Tuning a minibinder against tetratricopeptide repeat protein 28

The starting design was an 82-residue minibinder that laid two helices against a mostly helical patch of its target, tetratricopeptide repeat protein 28. All structures and binding effects here were predicted by a model, and none is an experimental finding.

Target sequence: MSPVAPIMTIPNPSSPLPPSLHIESLEPTYQQLQKMKLDKSPFVVVSVIGQELLTAAHHTASVVVLEAALKIGTCSLKLRGSVFSALSSAHWSLGNAEKSTGYMQQDLEVSKTLGDQTGECRAHGNLGSAFFSKGNYREALTNHRHQLVLAMKLKDREVRD

Starting binder: SKERERAIRHYRAEIRATSAKLAIPASERKQAVETVAKNEGKGGELGEQVELAKEFIEFIDQLTEIYEEKRARLRRKLRAVL

This is the structural model for those sequences.
Amino acid sequence: MSPVAPIMTIPNPSSPLPPSLHIESLEPTYQQLQKMKLDKSPFVVVSVIGQELLTAAHHTASVVVLEAALKIGTCSLKLRGSVFSALSSAHWSLGNAEKSTGYMQQDLEVSKTLGDQTGECRAHGNLGSAFFSKGNYREALTNHRHQLVLAMKLKDREVRD
Amino acid sequence: SKERERAIRHYRAEIRATSAKLAIPASERKQAVETVAKNEGKGGELGEQVELAKEFIEFIDQLTEIYEEKRARLRRKLRAVL
């Protein structure tokens, strides 16, 4: 956690925020939280902050905040899955390929449990790309085959509709 | 109306998401094409890698077509509400 991050009370794993990082870059997120009327669950509040940090490319801070959201927990499997997806993206950007792949796998399991074929397709695509980046063509193809089957099913549903 | 504005925002977001899905496979396809070009005709493990790379290219092309068709449909839907 950064000891000088006034908006965030999260642990600083290694270093303070960069000098060019201004509280103003987080002002829209702060205003959004004020408008949520603060009757939302702690999980929702913390996960929104973490996802906005990800969108703003503050990857280290996003990871710390989103992992804190996981510790708070939620009974919503859908919301937990969205945090897994965001964490996989943040860790990938930081070069933490093993943690990123772990969160991709958890996102896949949540998507399967929910019957969310769009999420399942996305998760397989991400895993396929992760294995491809490691030079593992065989596992990359396994995941992309699943991705293709799901993409074809989703296309058929959209075309009929 | 508010429903029209919501639809526009939705279609634009979907188009951006679909376009992002096309970028990574294109880079991976390029790398697989280079693998084939370098190692075509070789035997053993290199020959096996070429065959896997060709299969990979084939799957990427099918996926790209699906997402390009989806993006074209989304663009038509967006034009209809603009």
């Amino acid at each position: 956690m950064s000891p000088v991050a006034p908006i965030m009370t999260i642990p600083n794993p290694s270093s303070p925020l960069p000098p060019s990082l201004h509280i103003e870059s987080l002002e829209p997120t702060y205003q959004q939280l004020q408008k949520m009327k603060l009757d939302k669950s702690p999980f929702v509040v913390v996960s929104v902050i973490g996802q906005e940090l990800l969108t703003a490319a503050h990857h280290t801070a996003s990871v710390v905040v989103l992992e804190a959201a996981l510790k708070i927990g939620t009974c919503s499997l859908k919301l937990r899955g969205s945090v897994f997806s965001a964490l996989s993206s943040a860790h990938w950007s930081l070069g933490n390929a093993e943690k990123s792949t772990g969160y991709m796998q958890q996102d896949l399991e949540v998507s399967k449990t929910l019957g969310d074929q769009t999420g399942e397709c996305r998760a397989h695509g991400n895993l396929g790309s992760a294995f491809f980046s490691k030079g593992n063509y065989r596992e990359a193809l396994t995941n992309h085959r699943h991705q293709l089957v799901l993409a074809m099913k989703l296309k058929d549903r959209e075309v009929r509709d | 109306s508010k429903e029209r504005e919501r639809a526009i925002r939705h279609y634009r977001a979907e188009i951006r998401a679909t376009s992002a899905k096309l970028a990574i496979p294109a880079s991976e396809r390029k790398q697989a094409v280079e693998t084939v070009a370098k190692n075509e005709g070789k035997g053993g493990e290199l020959g096996e890698q070429v065959e896997l790379a060709k299969e990979f290219i084939e799957f990427i092309d099918q996926l790209t077509e699906i997402y390009e068709e989806k993006r074209a449909r989304l663009r038509r839907k967006l034009r209809a509400v603009l």

Residues numbered above 100 always belong to the target. On the binder's first helix, Glu28 hydrogen-bonded to Ser129 and joined Gln31 against Phe132. On its second, Leu52, Phe56, Phe59, Leu63 and Ile66 covered a largely hydrophobic strip running from Tyr137 through Leu141 and Leu148 to Met152. Salt bridges lined this strip: Glu48 to Arg138, Glu55 to Arg145, Glu69 to Lys155, and both Lys70 and Arg73 to Glu158. This design served as the first running best.

Once the binder acquired E28L/A32L/K70Y, the complex was predicted to be far less stable. The model could not place this candidate reliably. Leucine could not replace Glu28's hydrogen bond to Ser129, tyrosine lacked Lys70's charge for Glu158, and Leu32 added bulk near Tyr137. Any of these may have contributed.

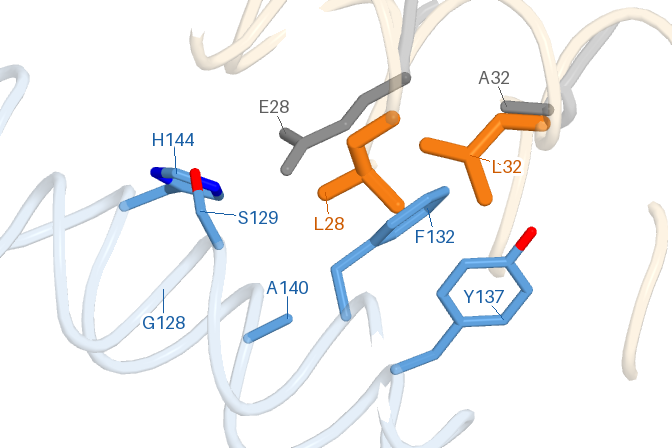
E28L and A32L, laid onto the earlier pose near Ser129, Phe132 and Tyr137, with old side chains gray, new ones orange and target residues blue. These views use one predicted model apiece and draw its polar contacts as dashes; the description keeps to bonds found in a majority of the models.

In the Q31Y/L63F variant, predicted recognition of the target was poorer than in the running best. Gln31 had rested on Phe132, and Leu63 on Gln147 and Leu148. The aromatic replacements may have been too large, but no dependable structure emerged to show it.

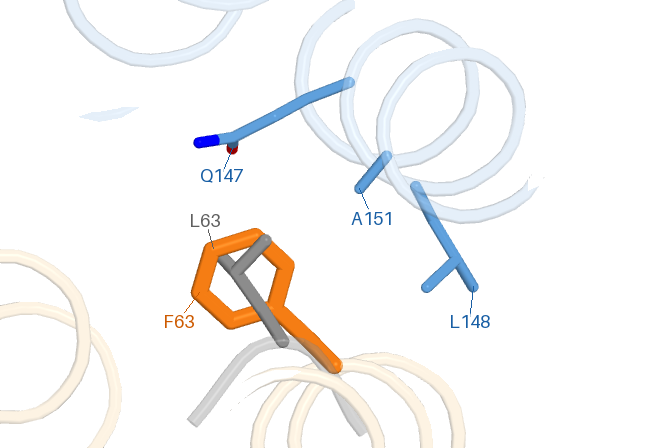
L63F beside the target's Gln147, Leu148 and Ala151.

Our model suggested that F56L greatly enhanced recognition of the target. Leucine, on the second helix, touched Phe132, Leu141 and His144 just as phenylalanine had. Nearby, Glu28 gained a hydrogen bond to His144 and Ala53 settled against Tyr137. The smaller side chain probably relieved crowding and let its neighbors fit more closely. This candidate became the running best.

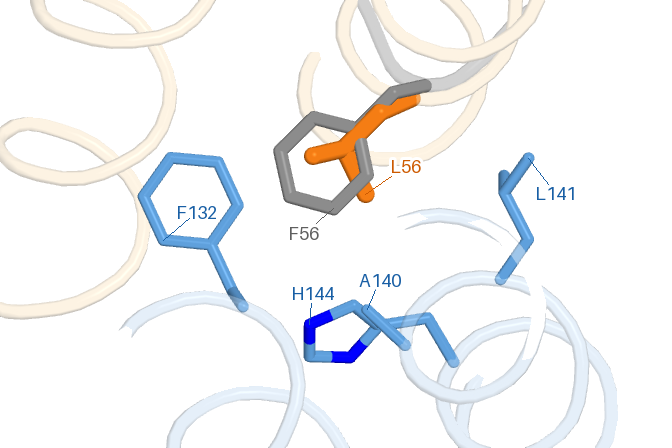
F56L among the target's Phe132, Ala140, Leu141 and His144.

The E28D/E48S variant was compared with the new running best, and its predicted binding was judged far worse. Aspartate, one carbon shorter than glutamate, still reached Ser129 and Phe132 but lost the bond to His144. Serine gave up Glu48's salt bridge to Arg138, and Leu52 and Ala53 also lost some packing. Reach and charge both plausibly mattered, though their effects could not be separated.

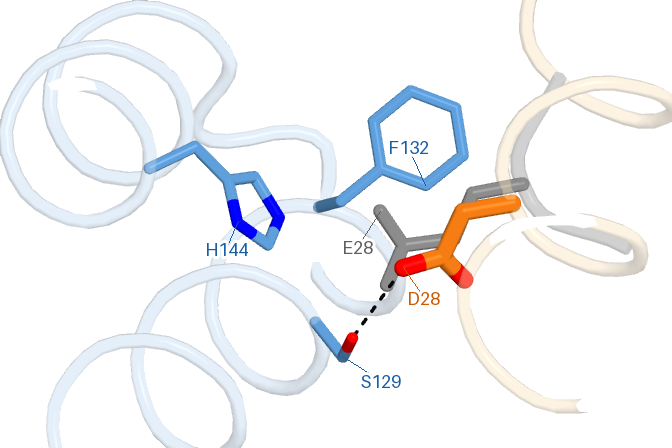
E28D with the target's Ser129, Phe132 and His144.

With E28L/L56G/Y67I, the complex was expected to be much less stable. Leu28 lay against Ser129, Phe132 and Ser133 without glutamate's hydrogen bonds. Gly56 only grazed Phe132 and Leu141, and Ile67 lost tyrosine's faint contacts around Gln147. The binder shifted, separating Gln31 from Phe132 and Phe59 from Leu141, perhaps because a polar anchor and hydrophobic packing had gone together.

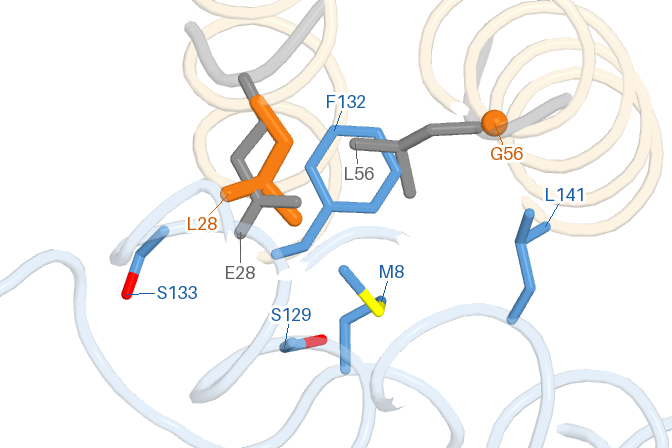
E28L and L56G near the target's Ser129, Phe132, Ser133 and Leu141, with the old binder laid onto the new pose.

In the E48L/L52Y variant, modelled recognition fell far below that of the running best. Tyr52 kept leucine's contacts with Tyr137 and Leu141 and hydrogen-bonded to Arg138, but Leu48 lost the salt bridge to that arginine. The binder moved, and Tyr137 lost both its hydrogen bond with Thr35 and its contact with Ala53. The new bond apparently could not offset these losses.

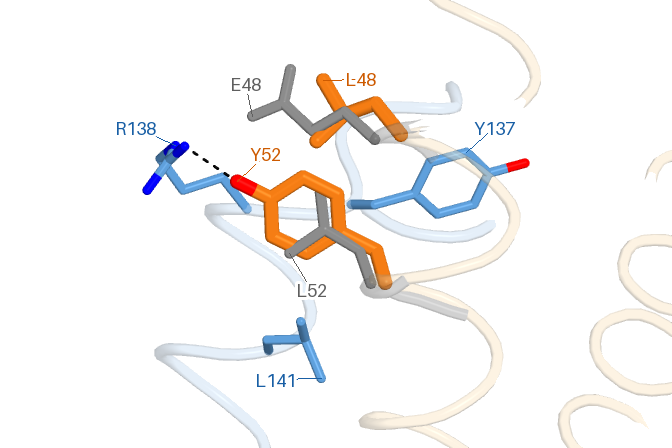
E48L and L52Y beside the target's Tyr137, Arg138 and Leu141.

The model suggested that A53L/Y67S had little effect on recognition. Yet it placed the binder differently: Ala53 had sat against Tyr137, whereas Leu53 brushed the target's Pro42, Val46 and Ile72. Ser67 kept none of tyrosine's light contacts. These changes did not explain the even result, and the running best was retained.

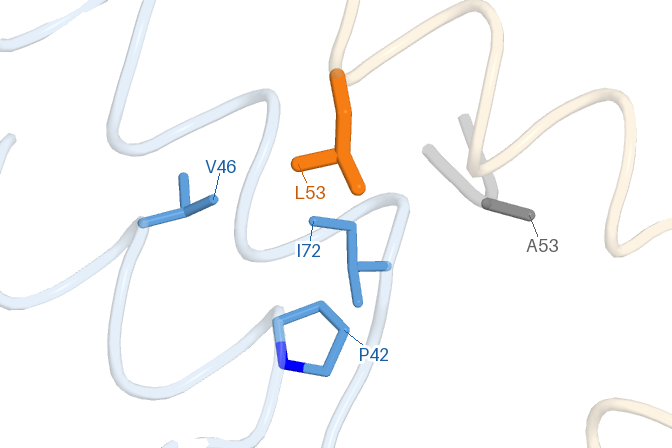
A53L near the target's Pro42, Val46 and Ile72, with the old binder laid onto the new pose.

Set against the running best, A20Y/F59M/I66Q was judged better in predicted binding. Met59 kept phenylalanine's contacts with Leu141, Arg145 and Leu148 and added His144, so a flexible chain may have suited this surface better than a ring. Position 20 moved from the target's Ile7 to its Thr9, while Gln66 kept Met152 but left Ala151 and Lys155. Elsewhere, Leu63 reached His144 and Tyr67 hydrogen-bonded to Gln147, although Lys70 lost Glu158. All three mutations were carried forward, their individual shares unknown.

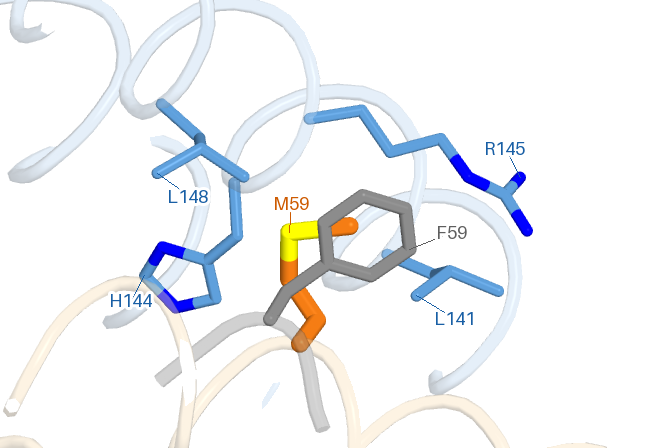
F59M against the target's Leu141, His144, Arg145 and Leu148.

Adding K21F/L52F/L63F was predicted to leave the complex far less stable, and no trustworthy placement was found. Lys21 had only skimmed the target's Met8, but Leu52 had fitted against Tyr137 and Arg138, and Leu63 against His144, Gln147 and Leu148. Rings at 52 and 63 had each appeared in an earlier setback, suggesting limited room there.

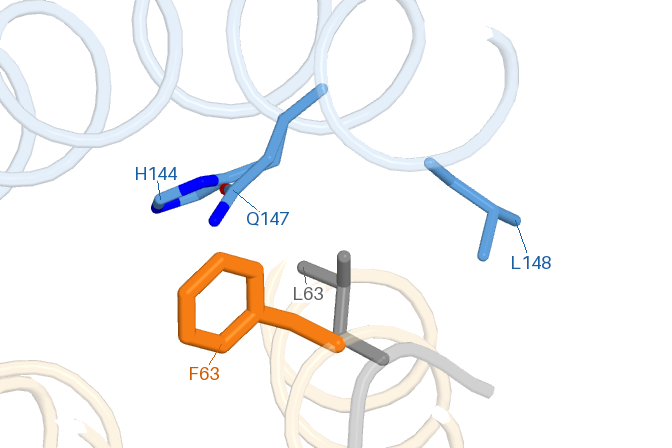
L63F, laid onto the earlier pose beside the target's His144, Gln147 and Leu148.

In the P25F/M59V variant, computed recognition improved over the running best. Val59 held Leu141, His144 and Arg145 while releasing Leu148. On the first helix, Phe25 lightly touched His144 and Gln147, where proline had made no lasting contact. Lys21 gained a hydrogen bond to Asn126, and Ala32 met Phe132. The compact valine may have allowed a closer fit, or removing proline may have let the first helix adjust. Both mutations entered the running best.

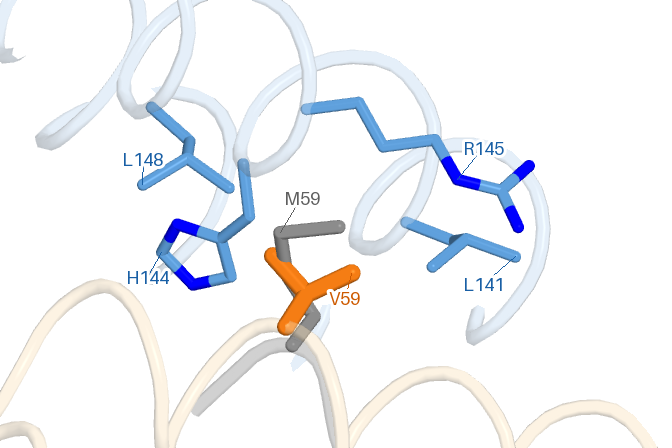
M59V with the target's Leu141, His144, Arg145 and Leu148.

Our model indicated that Q49F severely hindered recognition. Gln49, on the second helix, had hydrogen-bonded to the backbone of Gly135 in a target loop and leaned on Tyr137. With phenylalanine, the binder's position became uncertain. This mutation stood alone, so the loss belonged to it, probably because a bulky ring could not stand in for the hydrogen-bonding amide.

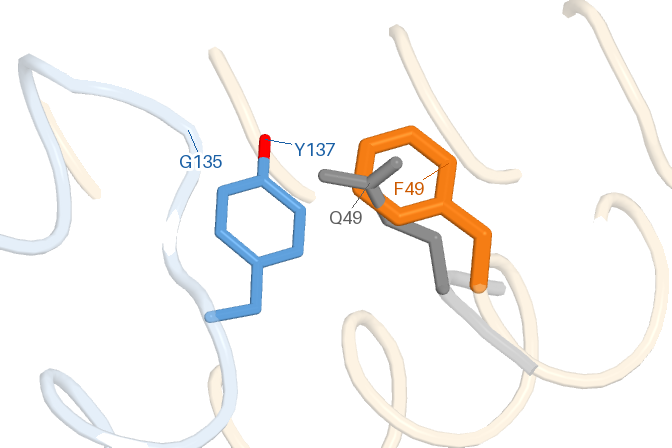
Q49F, laid onto the earlier pose near the target's Gly135 and Tyr137.

When L56G was weighed against the running best, its predicted binding was about equivalent. Leucine had contacted Phe132, Tyr137, Ala140 and Leu141, whereas glycine scarcely reached Leu141. In possible compensation, Gln31 hydrogen-bonded to Tyr137 and the backbone of Phe132, and Leu52 regained Leu141, though Lys21 lost Asn126. The earlier gain from F56L therefore seemed to owe more to removing the ring than to leucine's own packing. Leu56 stayed.

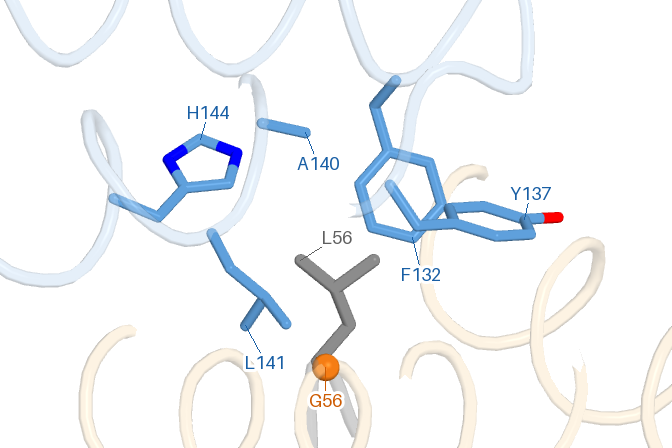
L56G among the target's Phe132, Tyr137, Ala140 and Leu141.

After the binder acquired Y20A, the complex was expected to be about as stable as before. Tyr20 no longer had a persistent partner on the target, and alanine found none either. This first-helix side chain appeared dispensable, and the running best was unchanged.

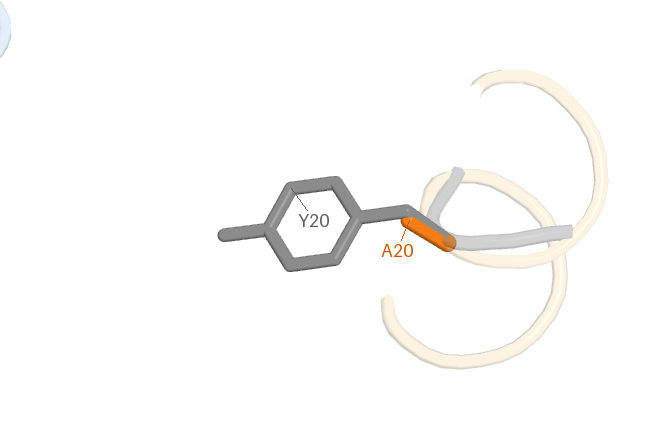
Y20A, with no target residue close enough to be drawn.

In the K21W/Q66I variant, predicted recognition roughly equalled that of the running best. Trp21 exchanged lysine's hydrogen bond to Asn126 for packing against Gly125 and Asn126. Ile66 touched Ala151 as well as Met152, while Val59 traded Leu141 for Leu148. These looked like even exchanges, and neither mutation was kept.

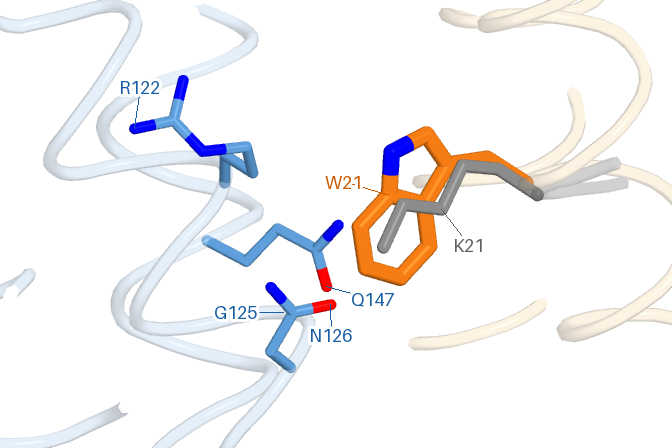
K21W near the target's Arg122, Gly125 and Asn126.

The model suggested that Q49V/Q66E strongly hindered recognition, and it settled on no convincing arrangement. Valine could not reproduce Gln49's bond to the Gly135 backbone, and glutamate put a charge where Gln66 had lain against the nonpolar Met152. The result echoed Q49F, although either mutation could have contributed.

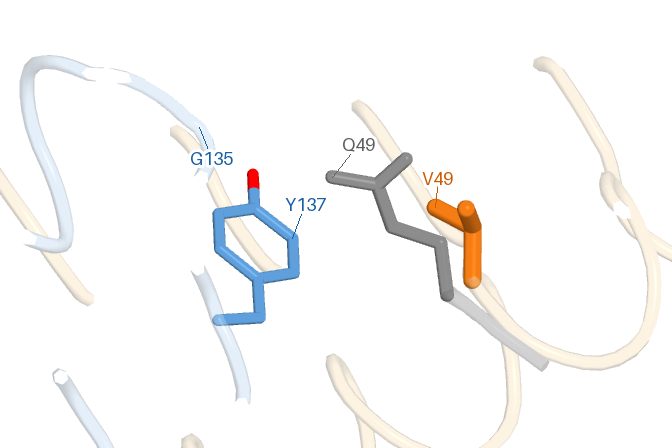
Q49V, laid onto the earlier pose beside the target's Gly135 and Tyr137.

The E28K/E55I/L63I variant was assessed against the running best, and its computed binding was far worse. No reliable complex was obtained, leaving only the old contacts as clues. Lysine reversed the charge of Glu28, the partner of Ser129 and His144. Ile55 could not form the salt bridge to Arg145, and Ile63 moved a branch closer to the backbone where leucine had fitted His144, Gln147 and Leu148.

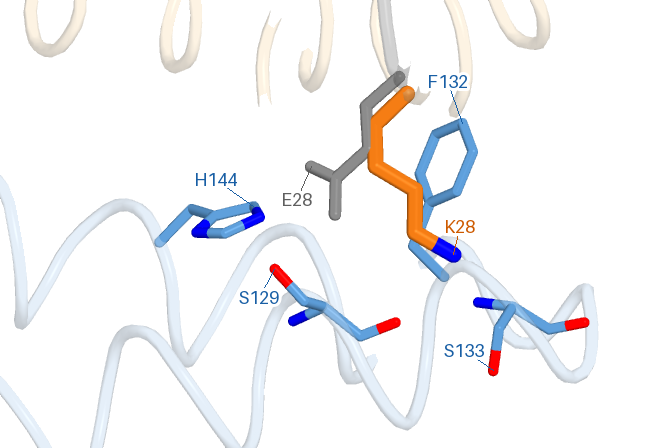
E28K, laid onto the earlier pose near the target's Ser129, Phe132 and His144.

With Q66I alone, the complex was predicted to remain about as stable. Isoleucine extended glutamine's contact with Met152 to Ala151 and Lys155, and Val59 again swapped Leu141 for Leu148. Broader packing at this end of the strip brought no evident benefit, so Gln66 remained.

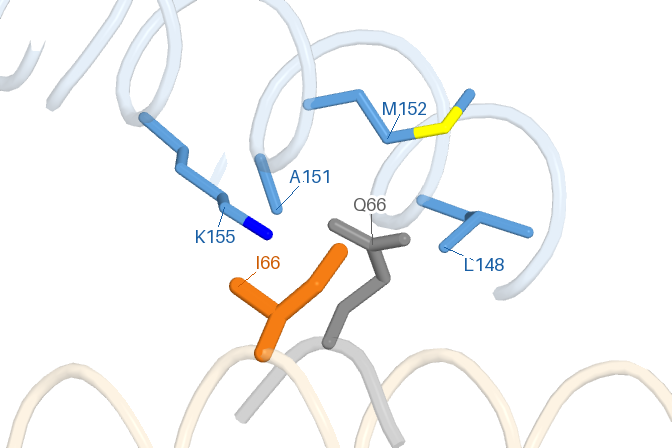
Q66I beside the target's Ala151, Met152 and Lys155.

In the Y20A/Q66I variant, modelled recognition was on a par with the running best. Position 20 stayed out of steady contact, Ile66 added Ala151 to Met152, and Val59 made the same swap. Undoing both companions of F59M at no clear cost pointed to position 59 as the likely source of that earlier gain, though the background had since changed. Neither reversal was adopted.

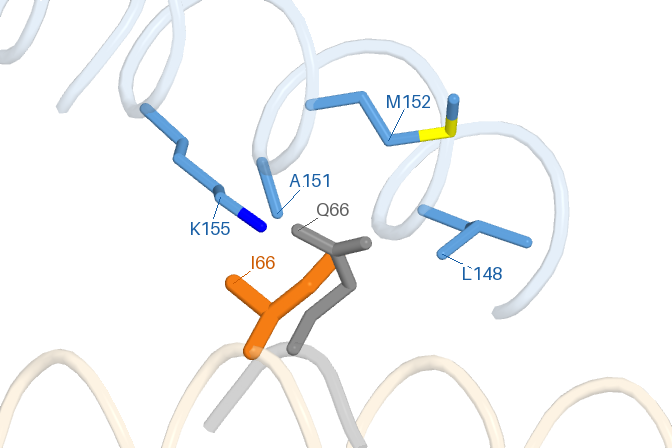
Q66I with the target's Leu148, Ala151, Met152 and Lys155.

The best design overall carried A20Y/P25F/F56L/F59V/I66Q relative to the start. It was predicted to bind far better, and its interface was modelled with confidence.

Final binder: SKERERAIRHYRAEIRATSYKLAIFASERKQAVETVAKNEGKGGELGEQVELAKELIEVIDQLTEQYEEKRARLRRKLRAVL

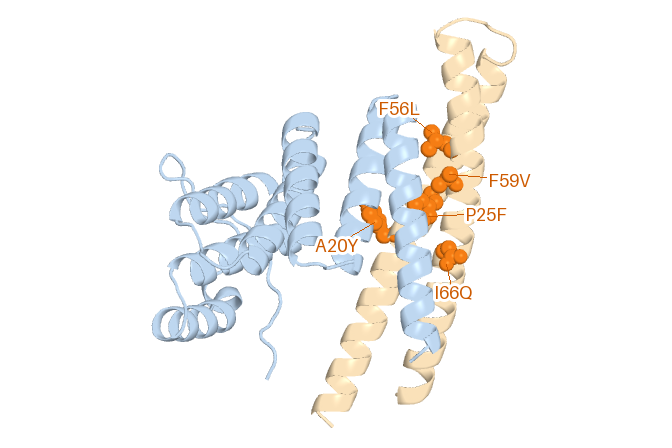
The whole final complex, with the target pale blue, the binder pale orange and side chains that differ from the start as orange spheres.

Against this target, the predictions favored modest aliphatic side chains along the binder's second helix: leucine at 52, 56 and 63 and valine at 59, covering Phe132, Tyr137, Leu141, His144 and Leu148. Avoiding phenylalanine at 56 gave the clearest gain, and even glycine was tolerated there in the final background. Rings at 52, 59 and 63 also looked unfavorable, though that evidence came from combined mutations.

Around this core, the predictions favored polar side chains able to reach specific partners: Gln49 for the Gly135 backbone, Glu28 for Ser129 and His144, Glu55 for Arg145, and Glu48, which paired with Arg138 in the earlier designs. Every candidate that replaced one of them fared far worse in the model, although only position 49 was tested alone. Positions 20, 21 and 66 were more permissive, accepting alanine or tyrosine, lysine or tryptophan, and glutamine or isoleucine, respectively. The favored binder kept its polar anchors and avoided excess bulk over the hydrophobic strip.